The target is a bacterial type II toxin-antitoxin system RelE/ParE family toxin.

Target sequence: MQIRWLPSAAEDLEGIHEYLSSNHPNYAARTIRAIYEAVQGLRRFPYRGRPTSEPGVRVMQLPRSPYLIFYRLHEGAIEVLYIRHGAQDNPL

Starting nanobody, numbered sequentially along the chain: QVQLVESGGGLVQPGGRLRLSCAASGFTSKISLSQWYRQSPGTERELVAAIILLFGLEDYGDSVKGRFTISRDNAKTTVYLEMNSLKPEDTATYYCSASRGGTPYWGRGTQVTVSS

Structure prediction before any mutation:
Amino acid sequence: MQIRWLPSAAEDLEGIHEYLSSNHPNYAARTIRAIYEAVQGLRRFPYRGRPTSEPGVRVMQLPRSPYLIFYRLHEGAIEVLYIRHGAQDNPL
Amino acid sequence: QVQLVESGGGLVQPGGRLRLSCAASGFTSKISLSQWYRQSPGTERELVAAIILLFGLEDYGDSVKGRFTISRDNAKTTVYLEMNSLKPEDTATYYCSASRGGTPYWGRGTQVTVSS
């Protein structure tokens, strides 16, 4: 099954790298690699992510990271739609 | 002023190889994603290969995996498609695309014909 990165997801990955390089530089390369490897894992386990409220869209959480990977199965491909920062636990 | 120019297409025998190039100009900032598509008459356009340029992360269509390789130069202004073990089924017009700021740009295409 083919992985298809939409332009929006590729730009999100780039933005994540930029943010981490400025604010948490020790984690930048590791986090990018972890996102990529999690996406590649969908080839073997395409239903690994949970359904979302948006029909056909699934979300996968990265272990040890606040990032959520949104994807869908479309026309025999796994389309990576966008990547979001999960709700940050910022207690008052 | 953004342009993508494909080159390297041609006629080749089955089992042959070709290298396509996609030269980008007019971009003032980094390109995020570059892709190769192909289309034969009477078929839908097919994604062949993609690269996330900043990271060099590659992906391939199932029909070309193991035979084709996408790559880029160090300046990230040219993207290549190395095509090995070519088959008649690979005959198509090959298009390069590049994305910046959510806006896709397309080249005019280069013809690849695999025939005995």

Every structure described here is computed, and every gain, loss or lack of change is a prediction rather than a measurement.

The first step, L57R/G102E, ranks far worse than the starting nanobody, which remains the parent. In the parent, CDR2 residue L57 rests against target Y36, and the backbone of CDR3 residue G102 hydrogen-bonds to target E11. The variant has no reliably predicted binding mode, so its contacts cannot be read. Arginine puts a charge into a hydrophobic contact and glutamate adds an acid near an acid, so either could be responsible.

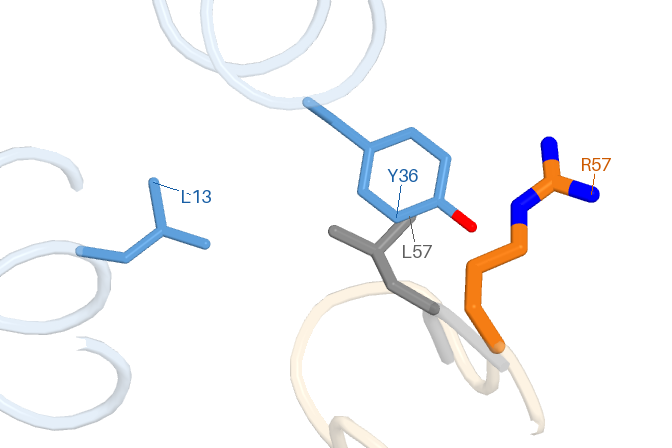
Close-up of L57R with target L13 and Y36, showing the old side chain in gray, the new one in orange and target residues in blue. Here and below, any dashes link polar atoms that lie close in one sampled model; some don't hold up in repeat predictions, and the text doesn't count them.

I52F/F55E/G101R also ranks far worse and is dropped. Binder I52 in CDR2 normally contacts target W5 and A10, while binder F55 lies against L13, E14, H17 and I32 on the target's helices. The backbone of binder G101 hydrogen-bonds to target E11. Again the complex cannot be modelled with confidence. Replacing an aromatic ring with a carboxylate beside target E14 looks costly, although the added bulk at 52 or 101 may also contribute.

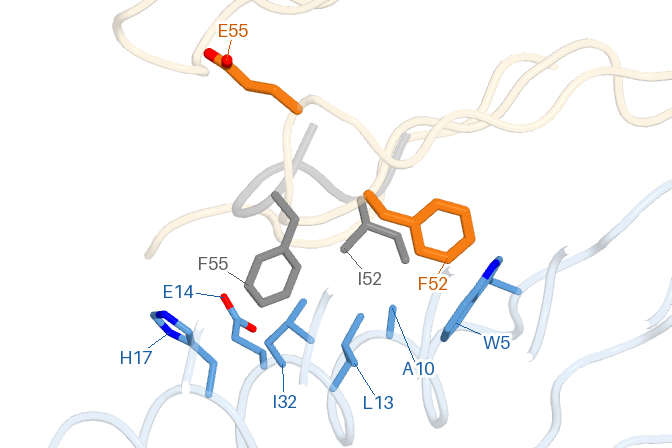
I52F and F55E laid onto the parent's pose, with target W5, A10, L13, E14, H17 and I32.

With D59F/R100K, the design ranks far worse, and the parent stays. Binder D59 in CDR2 touches target I3 and forms a salt bridge with target R43, whereas binder R100 in CDR3 only grazes target E11. The variant's placement is uncertain. Lysine preserves the charge at 100, but phenylalanine cannot form the salt bridge at 59, making D59F the more likely, though unproven, cause.

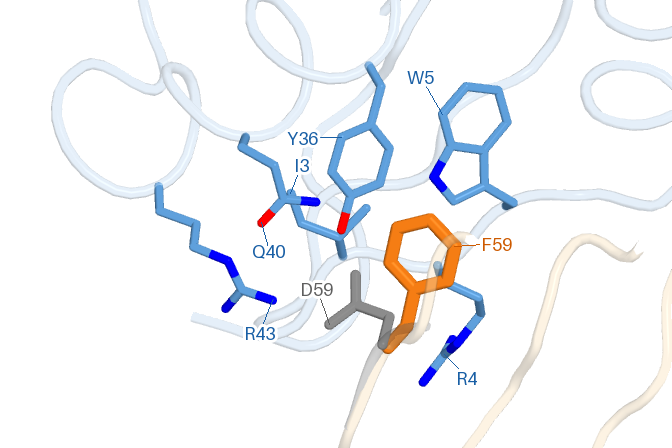
D59F laid onto the parent's pose, with target I3, R4, W5, Y36, Q40 and R43.

G102R alone ranks about the same as the parent and is not kept. The backbone hydrogen bond from binder G102 to target E11 gives way to an arginine contact with target S8, with the new positive charge close to target R84. Binder L33 in CDR1 also gains a contact with target W5. These gains and costs may roughly cancel.

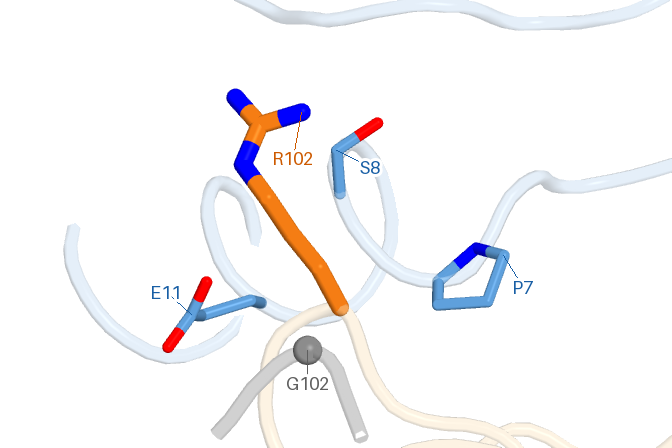
G102R with target P7, S8 and E11.

The next step, I52L/G102R, ranks better and becomes the parent. Binder L52 contacts target W5 and A10, as isoleucine did. Binder R102 again meets target S8 and lies near R84, but now also forms a salt bridge with target E11. Binder L33 gains target W5, while the hydrogen bonds from binder S32 to target E14 and from binder G101 to target E11 disappear. Since G102R alone was neutral, the improvement points to I52L, by itself or in concert with the arginine. Leucine branches farther from the backbone than isoleucine and may fit the same hydrophobic surface more comfortably.

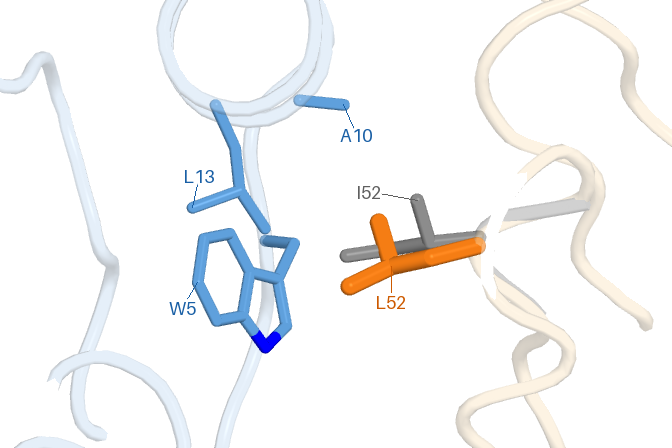
I52L with target W5, A10 and L13.

F55L/G56D ranks worse, so neither mutation is carried forward. Binder L55 retains target L13 and H17 but no longer reaches E14 or I32. Binder position 56, also in CDR2, has no stable target contact as glycine or aspartate. The smaller side chain at 55 probably covers the helical surface less well, though an effect of G56D on loop shape cannot be excluded.

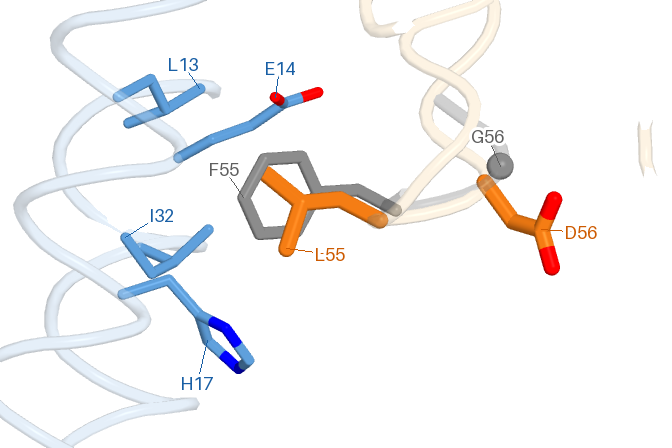
F55L and G56D with target L13, E14, H17 and I32.

The combination S32T/E58T/G101D ranks far better and replaces the parent. In CDR1, binder S32 only brushed target A10 and E14, whereas threonine, with its extra methyl group, sits against E14. Binder position 58 in CDR2 keeps its hydrogen bond to target Y36, which uses the binder's backbone and so needs no particular side chain. Binder D101 replaces a glycine that skimmed target P7 and E11 and brings a negative charge near E11, normally a liability. The backbone of neighboring R102, however, gains a hydrogen bond to that same glutamate. The contacts do not fully explain so large a gain, and no single mutation can be credited.

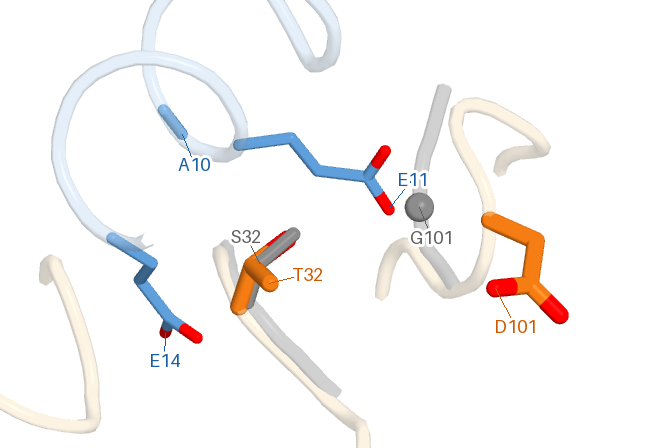
S32T and G101D with target A10, E11 and E14.

F55N/D59Y ranks far worse than this parent and is discarded, with no dependable model of its complex. Asparagine is a small, polar substitute for the binder F55 ring that spans target L13, E14, H17 and I32. Binder D59 at this stage touches target I3 and hydrogen-bonds to target W5 and Q40, an arrangement that a bulky tyrosine is unlikely to reproduce. Either change could destabilize the predicted interface.

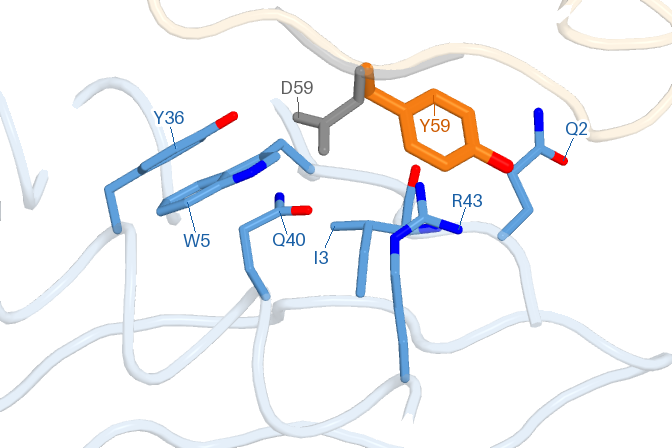
D59Y laid onto the parent's pose, with target Q2, I3, W5, Y36, Q40 and R43.

The single mutation I31P ranks better and is carried forward. This CDR1 position makes only marginal contact with target E14 before and after the change. The new interaction appears elsewhere, as a salt bridge from binder R100 to target E14. Proline restricts backbone motion, so it may act indirectly by holding CDR1 in a shape that favors the neighboring contacts.

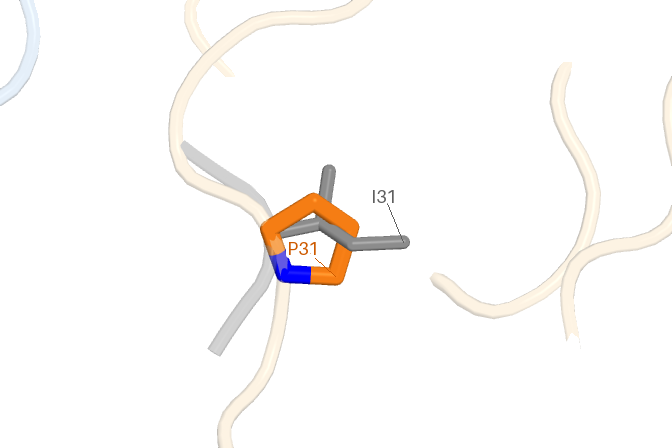
I31P, with no target residue close enough to be drawn.

After K30P/F55L/P104Q, the design ranks far worse, and the parent is retained. Neither binder position 30 in CDR1 nor 104 in CDR3 engages the target consistently, before or after mutation. Binder L55 holds target H17 and I32 but gives up L13 and E14, and binder T32 also loses target E14. The visible damage centers on the surface around binder position 55, although moving prolines could also alter the loops.

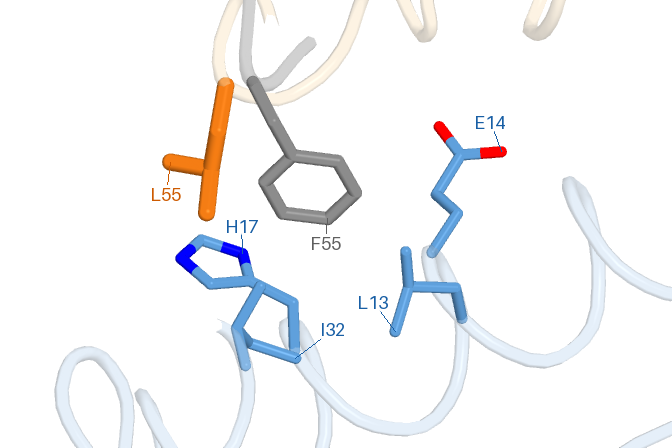
F55L with target L13, E14, H17 and I32.

L33Y/L57F likewise ranks far worse and is not adopted. Binder Y33 keeps leucine's contacts with target W5 and A10 and adds a hydrogen bond to the W5 backbone, but loses target P7. Binder F57 reaches target I32 as well as Y36. Elsewhere, binder T32 loses target E14, binder D59 loses its hydrogen bond to target Q40, and the backbone of framework residue Y60 loses its hydrogen bond to target R43. One or both larger rings may shift the nanobody enough to outweigh the local gains.

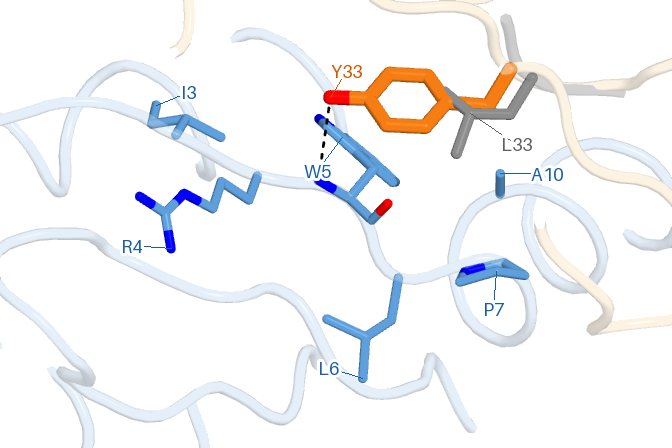
L33Y with target I3, R4, W5, L6, P7 and A10.

Tested on its own, F55L ranks far worse and is dropped. Phenylalanine at this binder position contacts target L13, E14, H17 and I32, while leucine retains only H17. This step isolates the mutation and shows that it could by itself account for the result of K30P/F55L/P104Q. Hydrophobicity alone appears insufficient here, and the breadth of the ring probably matters.

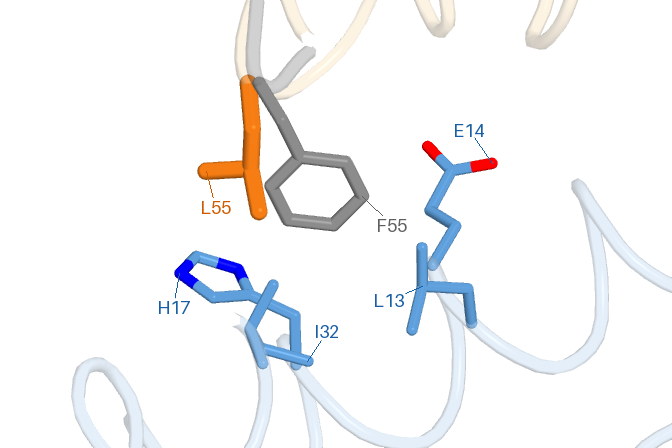
F55L alone, with target L13, E14, H17 and I32.

S34T ranks level with the parent, which is kept. Neither serine nor threonine at this CDR1 position makes a lasting target contact. Binder R100 gains a salt bridge to target E11, and binder R102 gains a contact with the same residue, but these additions bring no clear benefit.

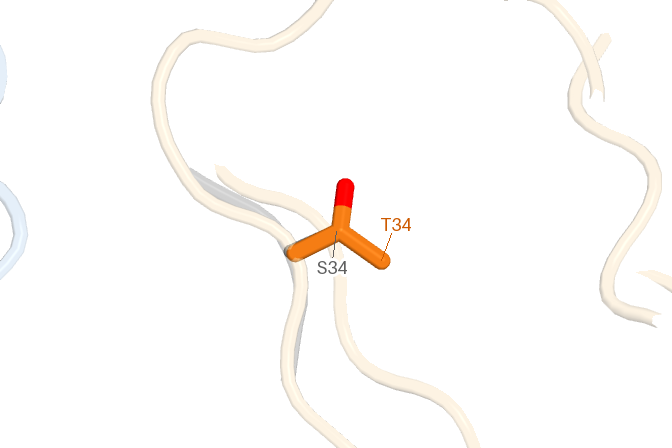
S34T, with no target residue close enough to be drawn.

The pair F55H/L57F ranks worse and is set aside. Binder H55 preserves the contacts with target L13, H17 and I32 and adds a hydrogen bond to H17, but loses target E14. Binder F57 extends from target Y36 to L13 and I32. As with L33Y/L57F, the contacts from binder T32 to target E14 and from binder Y60 to target R43 disappear. The decline is milder than for F55L alone, which may mean that a flat ring partly substitutes for phenylalanine, but the accompanying L57F prevents a clean comparison.

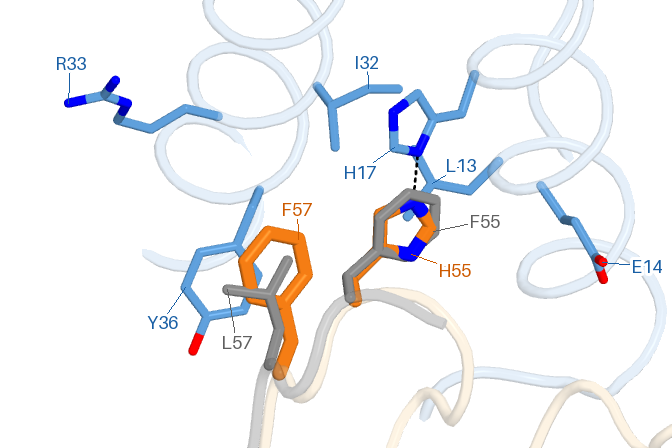
F55H and L57F with target L13, E14, H17, I32, R33 and Y36.

K30P by itself ranks about the same, leaving the parent unchanged. Binder position 30 still has no persistent contact with the target. The backbone hydrogen bond from binder Y60 to target R43 is lost at no evident cost, suggesting that its loss alone does not explain the declines of the L57F variants.

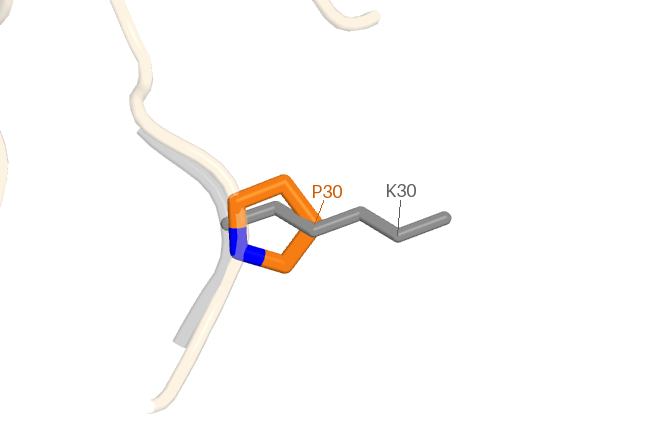
K30P, with no target residue close enough to be drawn.

The reversion T32S ranks on a par with the parent, and threonine stays. Its contact with target E14 is replaced by glancing serine contacts with target P7, A10, E11 and E14. The methyl group is therefore dispensable in this background. The earlier large gain from S32T/E58T/G101D may owe more to the other two mutations, although I31P has since changed the adjacent residue.

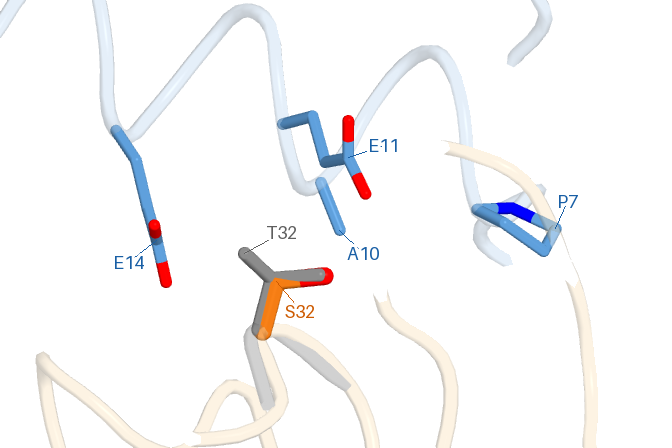
T32S with target P7, A10, E11 and E14.

T32D/L57R ranks far worse and is not kept, and its binding mode cannot be assigned reliably. Aspartate would place a negative charge where binder T32 meets target E14. Arginine would replace the leucine that lies against target Y36, on a helix that also carries the positively charged R33. Both variants containing L57R rank far worse, which casts suspicion on that mutation, but each also introduces an acid near a target glutamate.

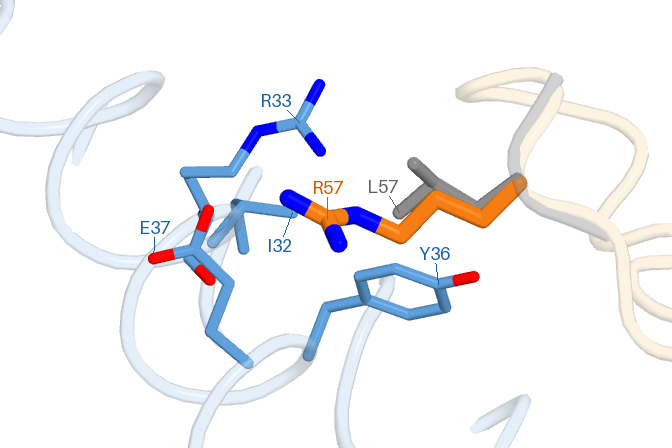
L57R laid onto the parent's pose, with target I32, R33, Y36 and E37.

The best design overall is the parent established by I31P. It carries I31P/S32T/I52L/E58T/G101D/G102R, ranks far better than the starting nanobody and has a confidently predicted interface.

Final sequence: QVQLVESGGGLVQPGGRLRLSCAASGFTSKPTLSQWYRQSPGTERELVAAILLLFGLTDYGDSVKGRFTISRDNAKTTVYLEMNSLKPEDTATYYCSASRDRTPYWGRGTQVTVSS

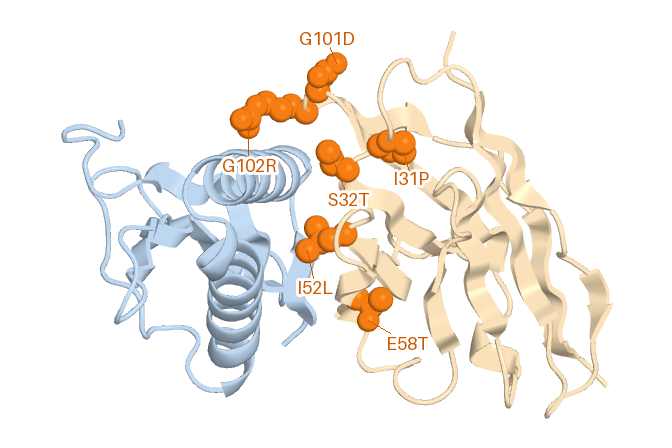
The whole final complex, with the target in pale blue, the binder in pale orange and the side chains that differ from the start as orange spheres.

Against this target, the predictions favor a closely fitted hydrophobic center, supplied mainly by CDR2. The clearest preference is for phenylalanine at binder position 55, spanning target L13, E14, H17 and I32. Around it, the favored design has leucines at 52 against target W5 and A10, at 33 against target W5, P7 and A10, and at 57 against target Y36. Aspartate at binder position 59 suits the site beside target I3 and Q40. Along the target's N-terminal strand, binder Q35 hydrogen-bonds to the W5 backbone and framework residue L47 meets Q2 and R4, while framework residue D62 pairs with R43 on a target helix, though these binder positions were not varied.

At the acidic edge of the site, the favored design pairs binder R100 with target E14 and binder R102 with target D12, and the backbones of binder D101 and R102 hydrogen-bond to target E11. The predictions also favor proline at binder position 31 and accept either serine or threonine at 32. They argue most directly against leucine at 55. On the weaker evidence of combined mutations, they also disfavor polar or charged residues at 55, arginine at 57, aromatic rings at 33, 52, 57 or 59, and acids at 32 or 102. Extra contacts alone do not signal better predicted binding, particularly when they come at the expense of those already in place.